# Fitting a helical minibinder to a PadR family regulator

The chemical problem at this site is how to cover two tyrosine rings while satisfying the charged side chains around them. Several arginines lie near those rings, but so do acidic residues, so a binder carboxylate can find a partner and a repelling neighbour in the same spot. The target is a PadR N-terminal domain-containing transcription regulator, and the binder is a 66-residue helical miniprotein.

Target sequence: MAIQYGGVILDLCVLALVEKEDTYGYKLTHDVKQTLNVSESTLYPVLRRLTKEQYLSTYDRPFDGRNRRYYQITDKGKIRLRNLKTEWKQYTQKVEDIIRGNQK

Starting binder: SGESYDERAARRFKRFVEAAQALLERPGGRVSEEDLEELRALSKEDFPAEYKEYFGRKFEELEKLR

In silico complex, binder last:
């Protein structure tokens, strides 16, 4: 049984990928889907929410006779990503402590 | 109150994604013009701009199965 991935983990993954390189929705969702086996039906609403919350911004580039919408991380998004990485590190360390029996 | 615009859009988008995937996964099957027209009807609803690229890409994939 695969681990189910929730909203916070998806926010972290999307923001991390966009921070590395501006990208467009089809490529981004394909990359996340291949890694985490998550449907586009889950990922596109995440992209929209992160854009509405101003963690991402968009711009259009011409491609193959049509406009392609790119996502770019904002300064607000970079701060959010840093906080999410810290929370993820703390969370995973706690789980690792339980798994190894290092609890006090 | 009821469902928000964003919640409605996400629910309708899910219907499109599921219907399109069913057609792509049809073993040995071809996609008919009627299949495409049904999907076009689903995609004609008012959707946020973020979703529109997905529709175009998915129709391109499905056209290859006609």
């Amino acid at each position: 049984m695969a681990i189910q991935y929730g909203g916070v983990i998806l926010d972290l993954c999307v923001l991390a990928l966009v921070e590395k390189e501006d990208t467009y929705g089809y490529k981004l969702t394909h990359d996340v889907k291949q890694t985490l086996n998550v449907s586009e039906s889950t990922l596109y609403p995440v992209l929209r929410r992160l854009t509405k919350e101003q963690y991402l911004s968009t711009y259009d580039r011409p491609f193959d006779g049509r406009n392609r919408r790119y996502y770019q991380i904002t300064d607000k998004g970079k701060i959010r990503l840093r906080n999410l990485k810290t929370e993820w590190k703390q969370y995973t360390q706690k789980v690792e402590d339980i798994i190894r029996g290092n609890q006090k | 109150s009821g469902e928000s615009y964003d919640e409605r859009a996400a629910r309708r988008f899910k219907r499109f994604v599921e219907a399109a995937q069913a057609l792509l996964e049809r073993p040995g099957g071809r996609v008919s013009e009627e299949d495409l027209e049904e999907l076009r009807a689903l995609s004609k609803e008012d959707f946020p701009a973020e979703y529109k690229e997905y529709f175009g890409r998915k129709f391109e994939e499905l056209e290859k199965l006609r």

All structures here are predictions, and every effect on binding is computed from them rather than measured.

In the starting model, binder helix 3 lays Tyr54 against target Tyr26, Glu40 and Tyr44, while its Glu50 and Glu60 pair with target Arg48 and Arg66, respectively. Binder helix 1 gathers Phe13, Lys14 and Val17 around target Ser41. Each mutant is built on the running best and compared with it, beginning with this design.

## The two helices facing target Tyr26, Ser41 and Tyr44

The first mutant combines E50N and Y54N, and its predicted affinity is far lower. Binder Glu50 originally rests against target Tyr71 and forms a salt bridge with Arg48, while binder Tyr54 touches both central tyrosines. Asparagine offers neither a charge nor a ring, so either loss could matter. The model cannot place this mutant reliably, which leaves its new contacts unknown.

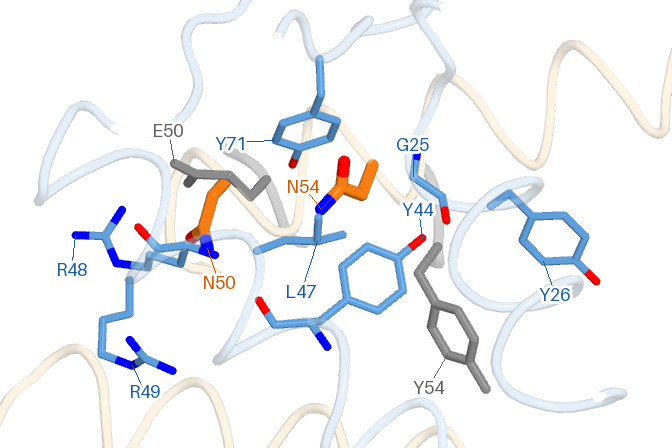
Y54N and E50N overlaid on the earlier pose near target Tyr26, Tyr44, Arg48 and Tyr71, with old side chains gray, new ones orange and target residues blue. The close-ups each come from a single predicted structure, whose polar contacts are dashed; the text goes by what most predictions agree on, which may be fewer bonds.

With K14M and E61Q, the binder is far less likely to bind, by the model. Lys14 on binder helix 1 lies against target Ser41, and Glu61 on helix 3 hydrogen bonds to target Tyr26. Both substitutions roughly preserve size while removing a charge. No dependable complex emerges, and those modest original contacts do not readily explain so large a drop.

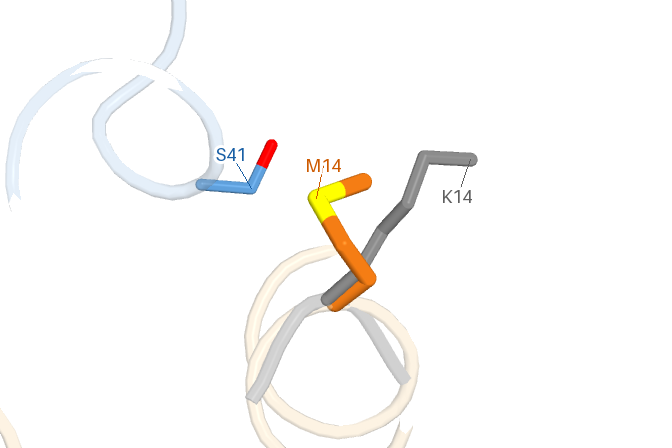
K14M beside target Ser41, superimposed on the earlier pose.

Pairing F13R with R57V lowers predicted affinity sharply. Binder Phe13 covers target Ser41 and Tyr44, where arginine would put a charge in place of a nonpolar ring. Binder Arg57 sits close to the like charge of target Arg68, but it also leans on Tyr26. Valine would remove the repulsion, possibly at the cost of that packing, though the mutant's placement is too uncertain to tell.

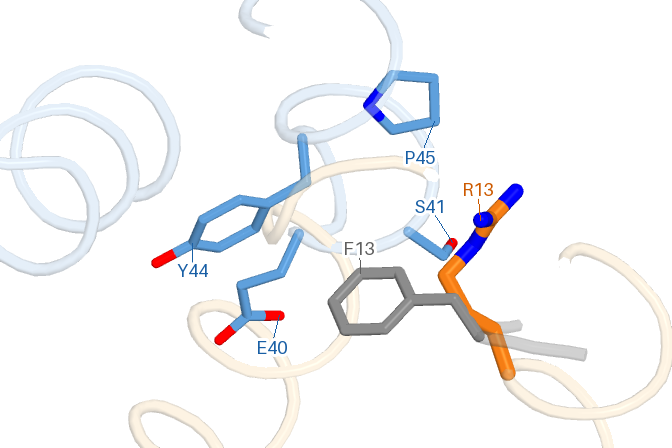
F13R on the earlier pose, with target Glu40, Ser41, Tyr44 and Pro45.

Next come Y5W and Y54W, which together give much lower predicted affinity. Tyr5 on binder helix 1 only grazes target Arg48, whereas binder Tyr54 is in the middle of the interface. The model settles on no clear binding mode. An indole may be too bulky among target Tyr26, Glu40 and Tyr44, but its effect cannot be separated from that of Y5W.

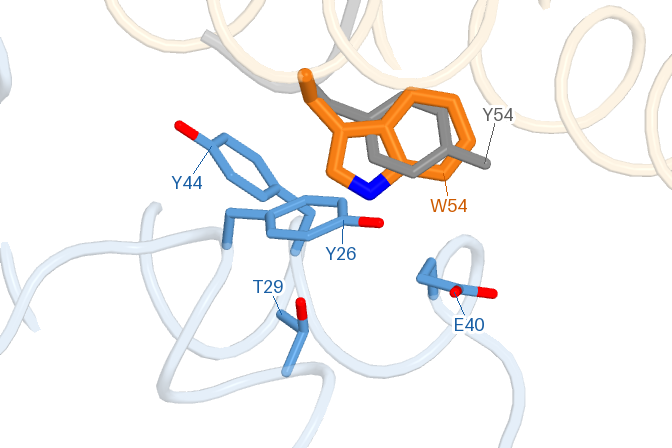
Y54W among target Tyr26, Thr29, Glu40 and Tyr44.

The mutant carrying D6E, A49E, Y54F and E60A leaves predicted affinity about the same. Binder Phe54 keeps the tyrosine's packing partners, suggesting that the hydroxyl is dispensable. On helix 1, Glu6 retains the salt bridge that Asp6 makes to target Arg48 but loses the one to Lys52. On helix 3, position 49 still only brushes target Arg69, and Ala60 gives up the pairing with target Arg66.

Elsewhere, binder Glu50 gains a salt bridge to target Arg69, while binder Glu61 loses its hydrogen bond to target Tyr26. Such gains and losses may cancel. The starting design remains the running best.

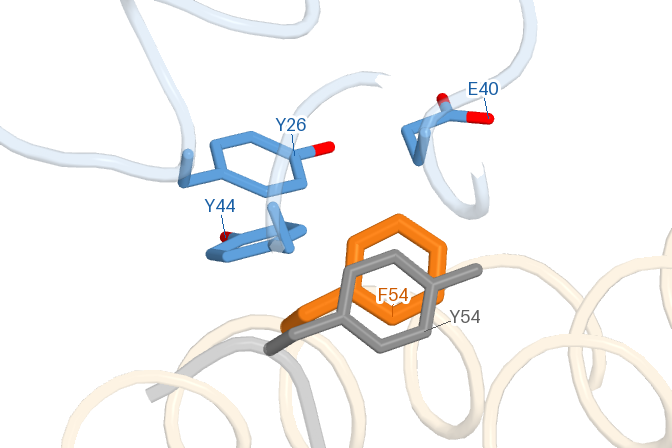
Y54F with target Tyr26, Glu40 and Tyr44.

## Around target Arg48 and across to Ser41

P48D together with E61V makes binding far less likely, by the model. Pro48, in the binder loop before helix 3, rests on target Arg48. Aspartate might seem a natural partner for arginine, but it also removes proline's restraint on the backbone. Valine at binder position 61 cannot hydrogen bond to target Tyr26 through its side chain. Either change might explain why no convincing complex is found.

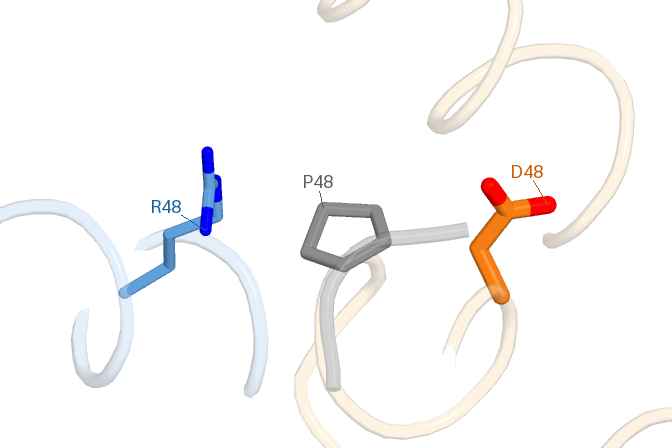
P48D next to target Arg48, overlaid on the earlier pose.

For D6Q with K14N, predicted affinity is far lower. Binder Asp6 pairs with target Arg48 and Lys52, and neutral glutamine cannot reproduce those salt bridges. Asparagine at binder position 14 has less reach than lysine and may fall short of target Ser41. Both are inferences, since the mutant has no reliable docked position.

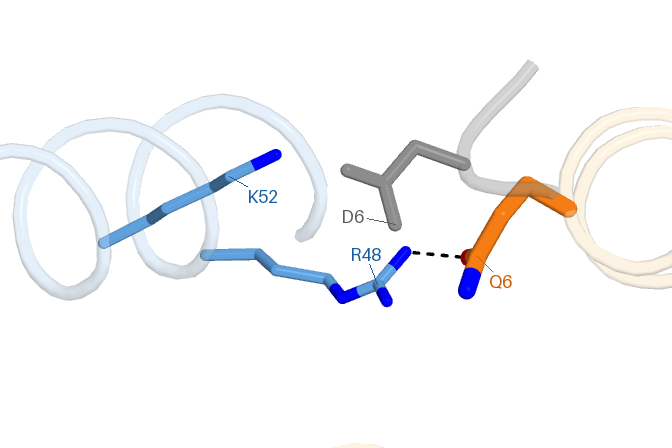
D6Q with target Arg48 and Lys52.

Combining F13W and E50V also brings a large fall in predicted affinity. Tryptophan keeps binder position 13 aromatic but needs more room against target Ser41 and Tyr44. Valine at binder position 50 removes the carboxylate facing target Arg48, and its branched shape is less suited to a helix. The modelled complex is too uncertain to show which matters more.

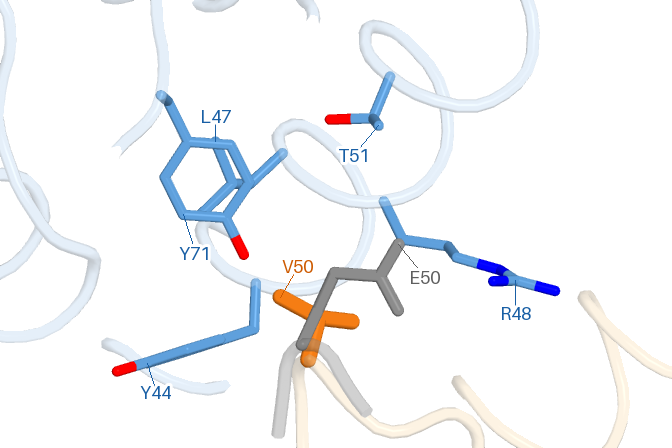
E50V near target Tyr44, Leu47, Arg48 and Tyr71.

A mutant with K14R, V17A, Y54M and E60K is much less likely to bind, by the model. The helix 1 substitutions alter side chains that touch target Ser41, and methionine replaces the central ring with a flexible chain. Binder Lys60 would put a positive charge where glutamate pairs with target Arg66. With no trustworthy pose, none of these can be singled out.

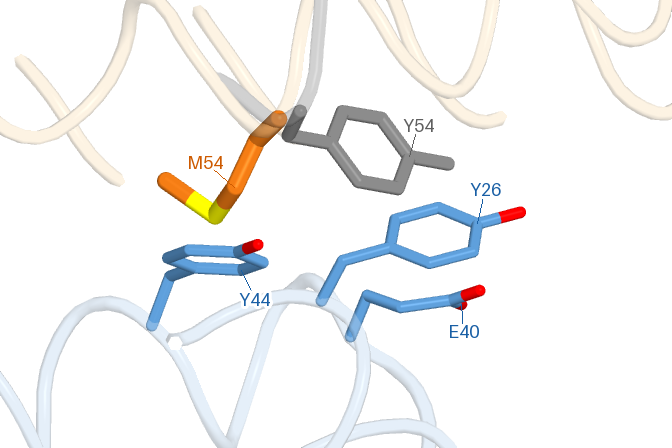
Y54M superimposed on the earlier pose among target Tyr26, Glu40 and Tyr44.

V17F plus E50L gives lower predicted affinity, a plain decline though a less severe one. Phenylalanine adds bulk where binder Val17 meets target Ser41. Leucine could in principle keep some of binder Glu50's packing against target Arg48 and Tyr71, but it cannot keep the salt bridge. The new contacts are again unresolved, and the starting design is still the running best.

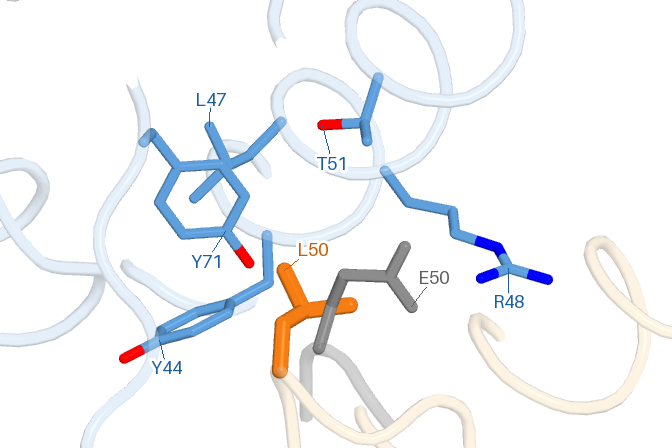
E50L near target Tyr44, Leu47, Arg48 and Tyr71.

## Helix 3 and the target strand bearing Arg66 and Arg68

With E50D and R57D, predicted affinity is higher. Binder Asp50 keeps the salt bridge to target Arg48, although it no longer rests on Tyr71. Binder Asp57 still lies against target Tyr26 and now forms salt bridges with Arg66 and Arg68.

Turning a repulsion into an attraction at position 57 is the most plausible reason, but neither substitution is tested alone. Nearby packing shifts too, with binder Phe13 reaching target Glu40 and binder Tyr51 reaching target Arg48. This mutant becomes the running best, and both substitutions carry forward.

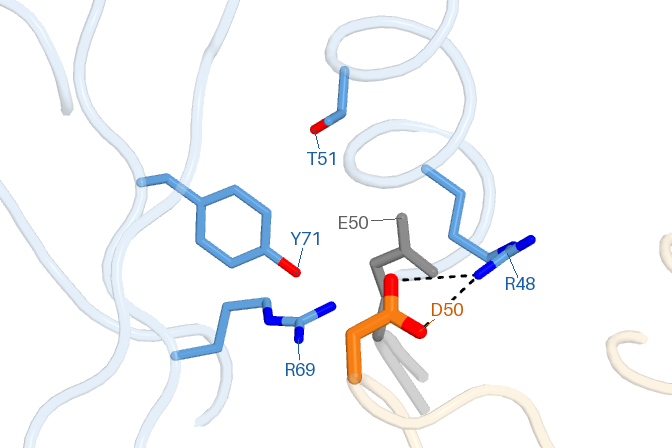
E50D with target Arg48, Thr51, Arg69 and Tyr71.

On that background, A10M, K14S, V17H and E53N make the design far less likely to bind, by the model. In the running best, binder Glu53 lies along target Asn67, Arg68 and Arg69, hydrogen bonding to Asn67 and the backbone of Arg69. Asparagine would ease a repulsion from target Asp60 but may be too short to keep those bonds. The other substitutions reshape the helix 1 surface facing target Glu40, Ser41 and Pro45. No clear pose results, so the cause stays open.

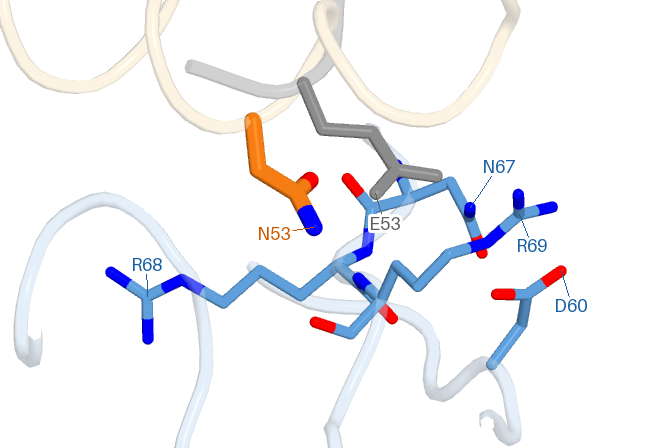
E53N on the earlier pose beside target Asp60, Asn67, Arg68 and Arg69.

Introducing D57F and K58H sends predicted affinity far lower. Binder Asp57 and Lys58 both touch target Tyr26, so rings might look reasonable here, yet the model finds no secure arrangement. Phenylalanine forfeits the salt bridges to target Arg66 and Arg68. That fits a preference for an acid at position 57, although K58H may contribute.

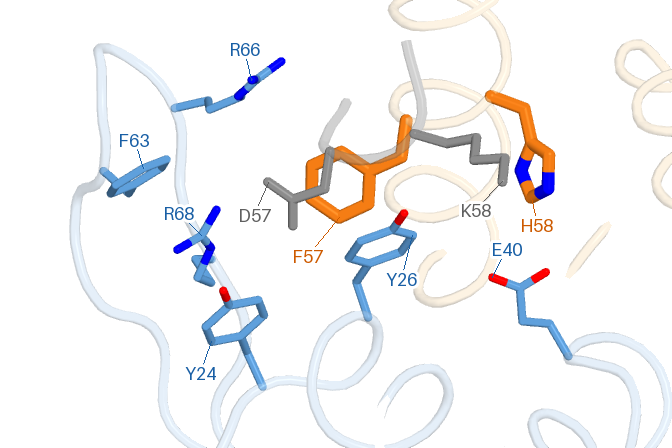
D57F and K58H with target Tyr24, Tyr26, Glu40, Phe63, Arg66 and Arg68.

## The rim, the central ring and the binder's outer positions

The pair D6E and E60A leaves predicted affinity essentially unchanged. Either acid at binder position 6 pairs with target Arg48. Binder Glu60 attracts target Arg66 but also sits near target Asp64, so alanine removes a favorable and an unfavorable interaction together, perhaps for little net effect. Neither substitution is kept from this mutant.

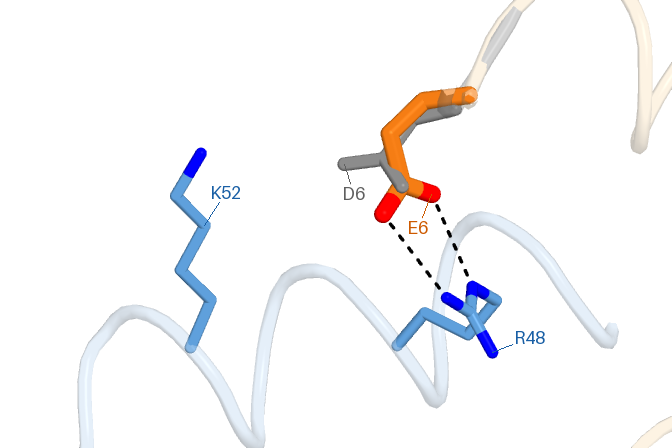
D6E with target Arg48 and Lys52.

The combination of D6E, A9S, Q21D and Y54H is more likely to bind, by the model. Binder His54 keeps the packing against target Tyr26, Glu40 and Tyr44, but hydrogen bonds to Tyr44 where the running best's tyrosine bonds to Glu40. On helix 1, Gln21 hardly reaches target Lys33, whereas Asp21 forms a salt bridge with it, despite lying near target Glu40.

Binder Glu6 maintains the pairing with target Arg48, Ser9 makes no lasting contact, and Glu53 loses touch with target Asn67. The new salt bridge and the redirected hydrogen bond are both plausible sources of the gain. All four substitutions pass into the running best.

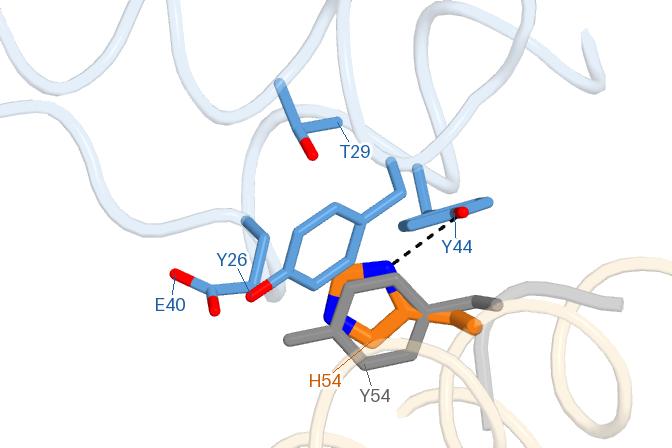
Y54H among target Tyr26, Thr29, Glu40 and Tyr44.

Adding S32T and S43T raises predicted affinity. Binder position 32 is in a loop and position 43 is in helix 2, and neither contacts the target consistently before or after. Elsewhere, binder Asp50 gains packing against target Tyr44, and binder Glu53 recovers its hydrogen bond to target Asn67 while again approaching Asp60. Binder Val17 loses target Ser41, and binder Lys58 loses a salt bridge to target Glu40. These mixed changes do not clearly explain the gain, which may be indirect. Both threonines are kept.

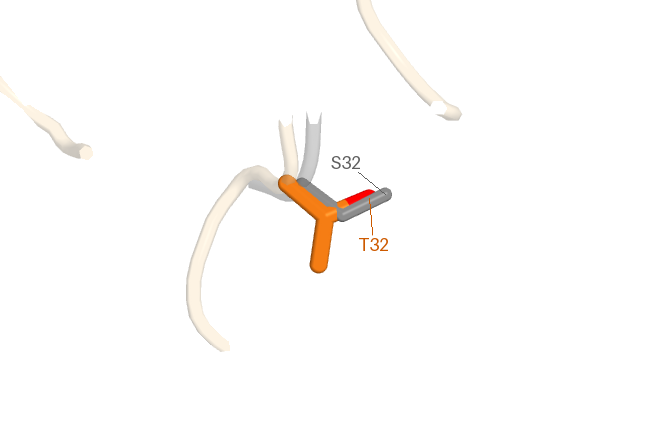
S32T, with the old binder overlaid on the new pose and no target residue near enough to draw.

## The assembled interface

That last mutant is the best design overall, with far higher predicted affinity than the start. It carries D6E, A9S, Q21D, S32T, S43T, E50D, Y54H and R57D.

Final binder: SGESYEERSARRFKRFVEAADALLERPGGRVTEEDLEELRALTKEDFPADYKEHFGDKFEELEKLR

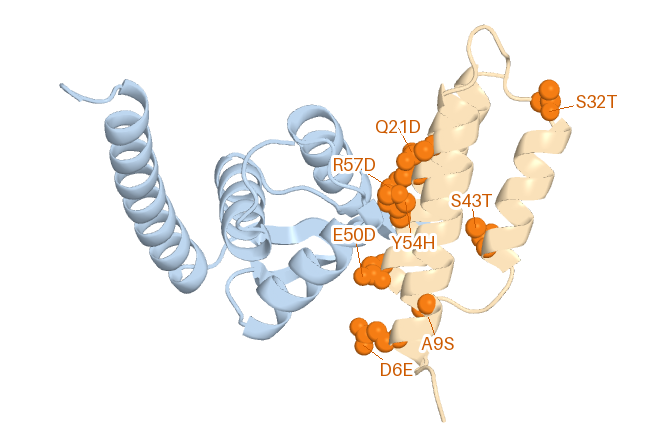
The whole final complex, with the target pale blue, the binder pale orange and side chains that differ from the start as orange spheres.

The predictions favor a compact aromatic centre. Binder Phe13 and Tyr51 cover target Tyr44, and position 54 spans target Tyr26, Glu40 and Tyr44. A single ring appears to suit position 54: tyrosine, phenylalanine and histidine are all accommodated, while mutants containing asparagine, methionine or tryptophan fare badly.

Around that centre, the predictions favor acids facing the target's basic residues: binder positions 6 and 50 toward Arg48, position 57 toward Arg66 and Arg68, and position 21 toward Lys33. Binder Glu53 and Glu61 supply hydrogen bonds to the target strand and Tyr26, respectively, whereas Glu60 appears dispensable.

By the model, the changes to avoid are neutral side chains at binder positions 50 and 57, and replacement of Phe13, Lys14, Val17, Glu53 or Glu61. Because every mutant carries several substitutions, these preferences are inferred from combinations, and they are best supported where several different replacements point the same way.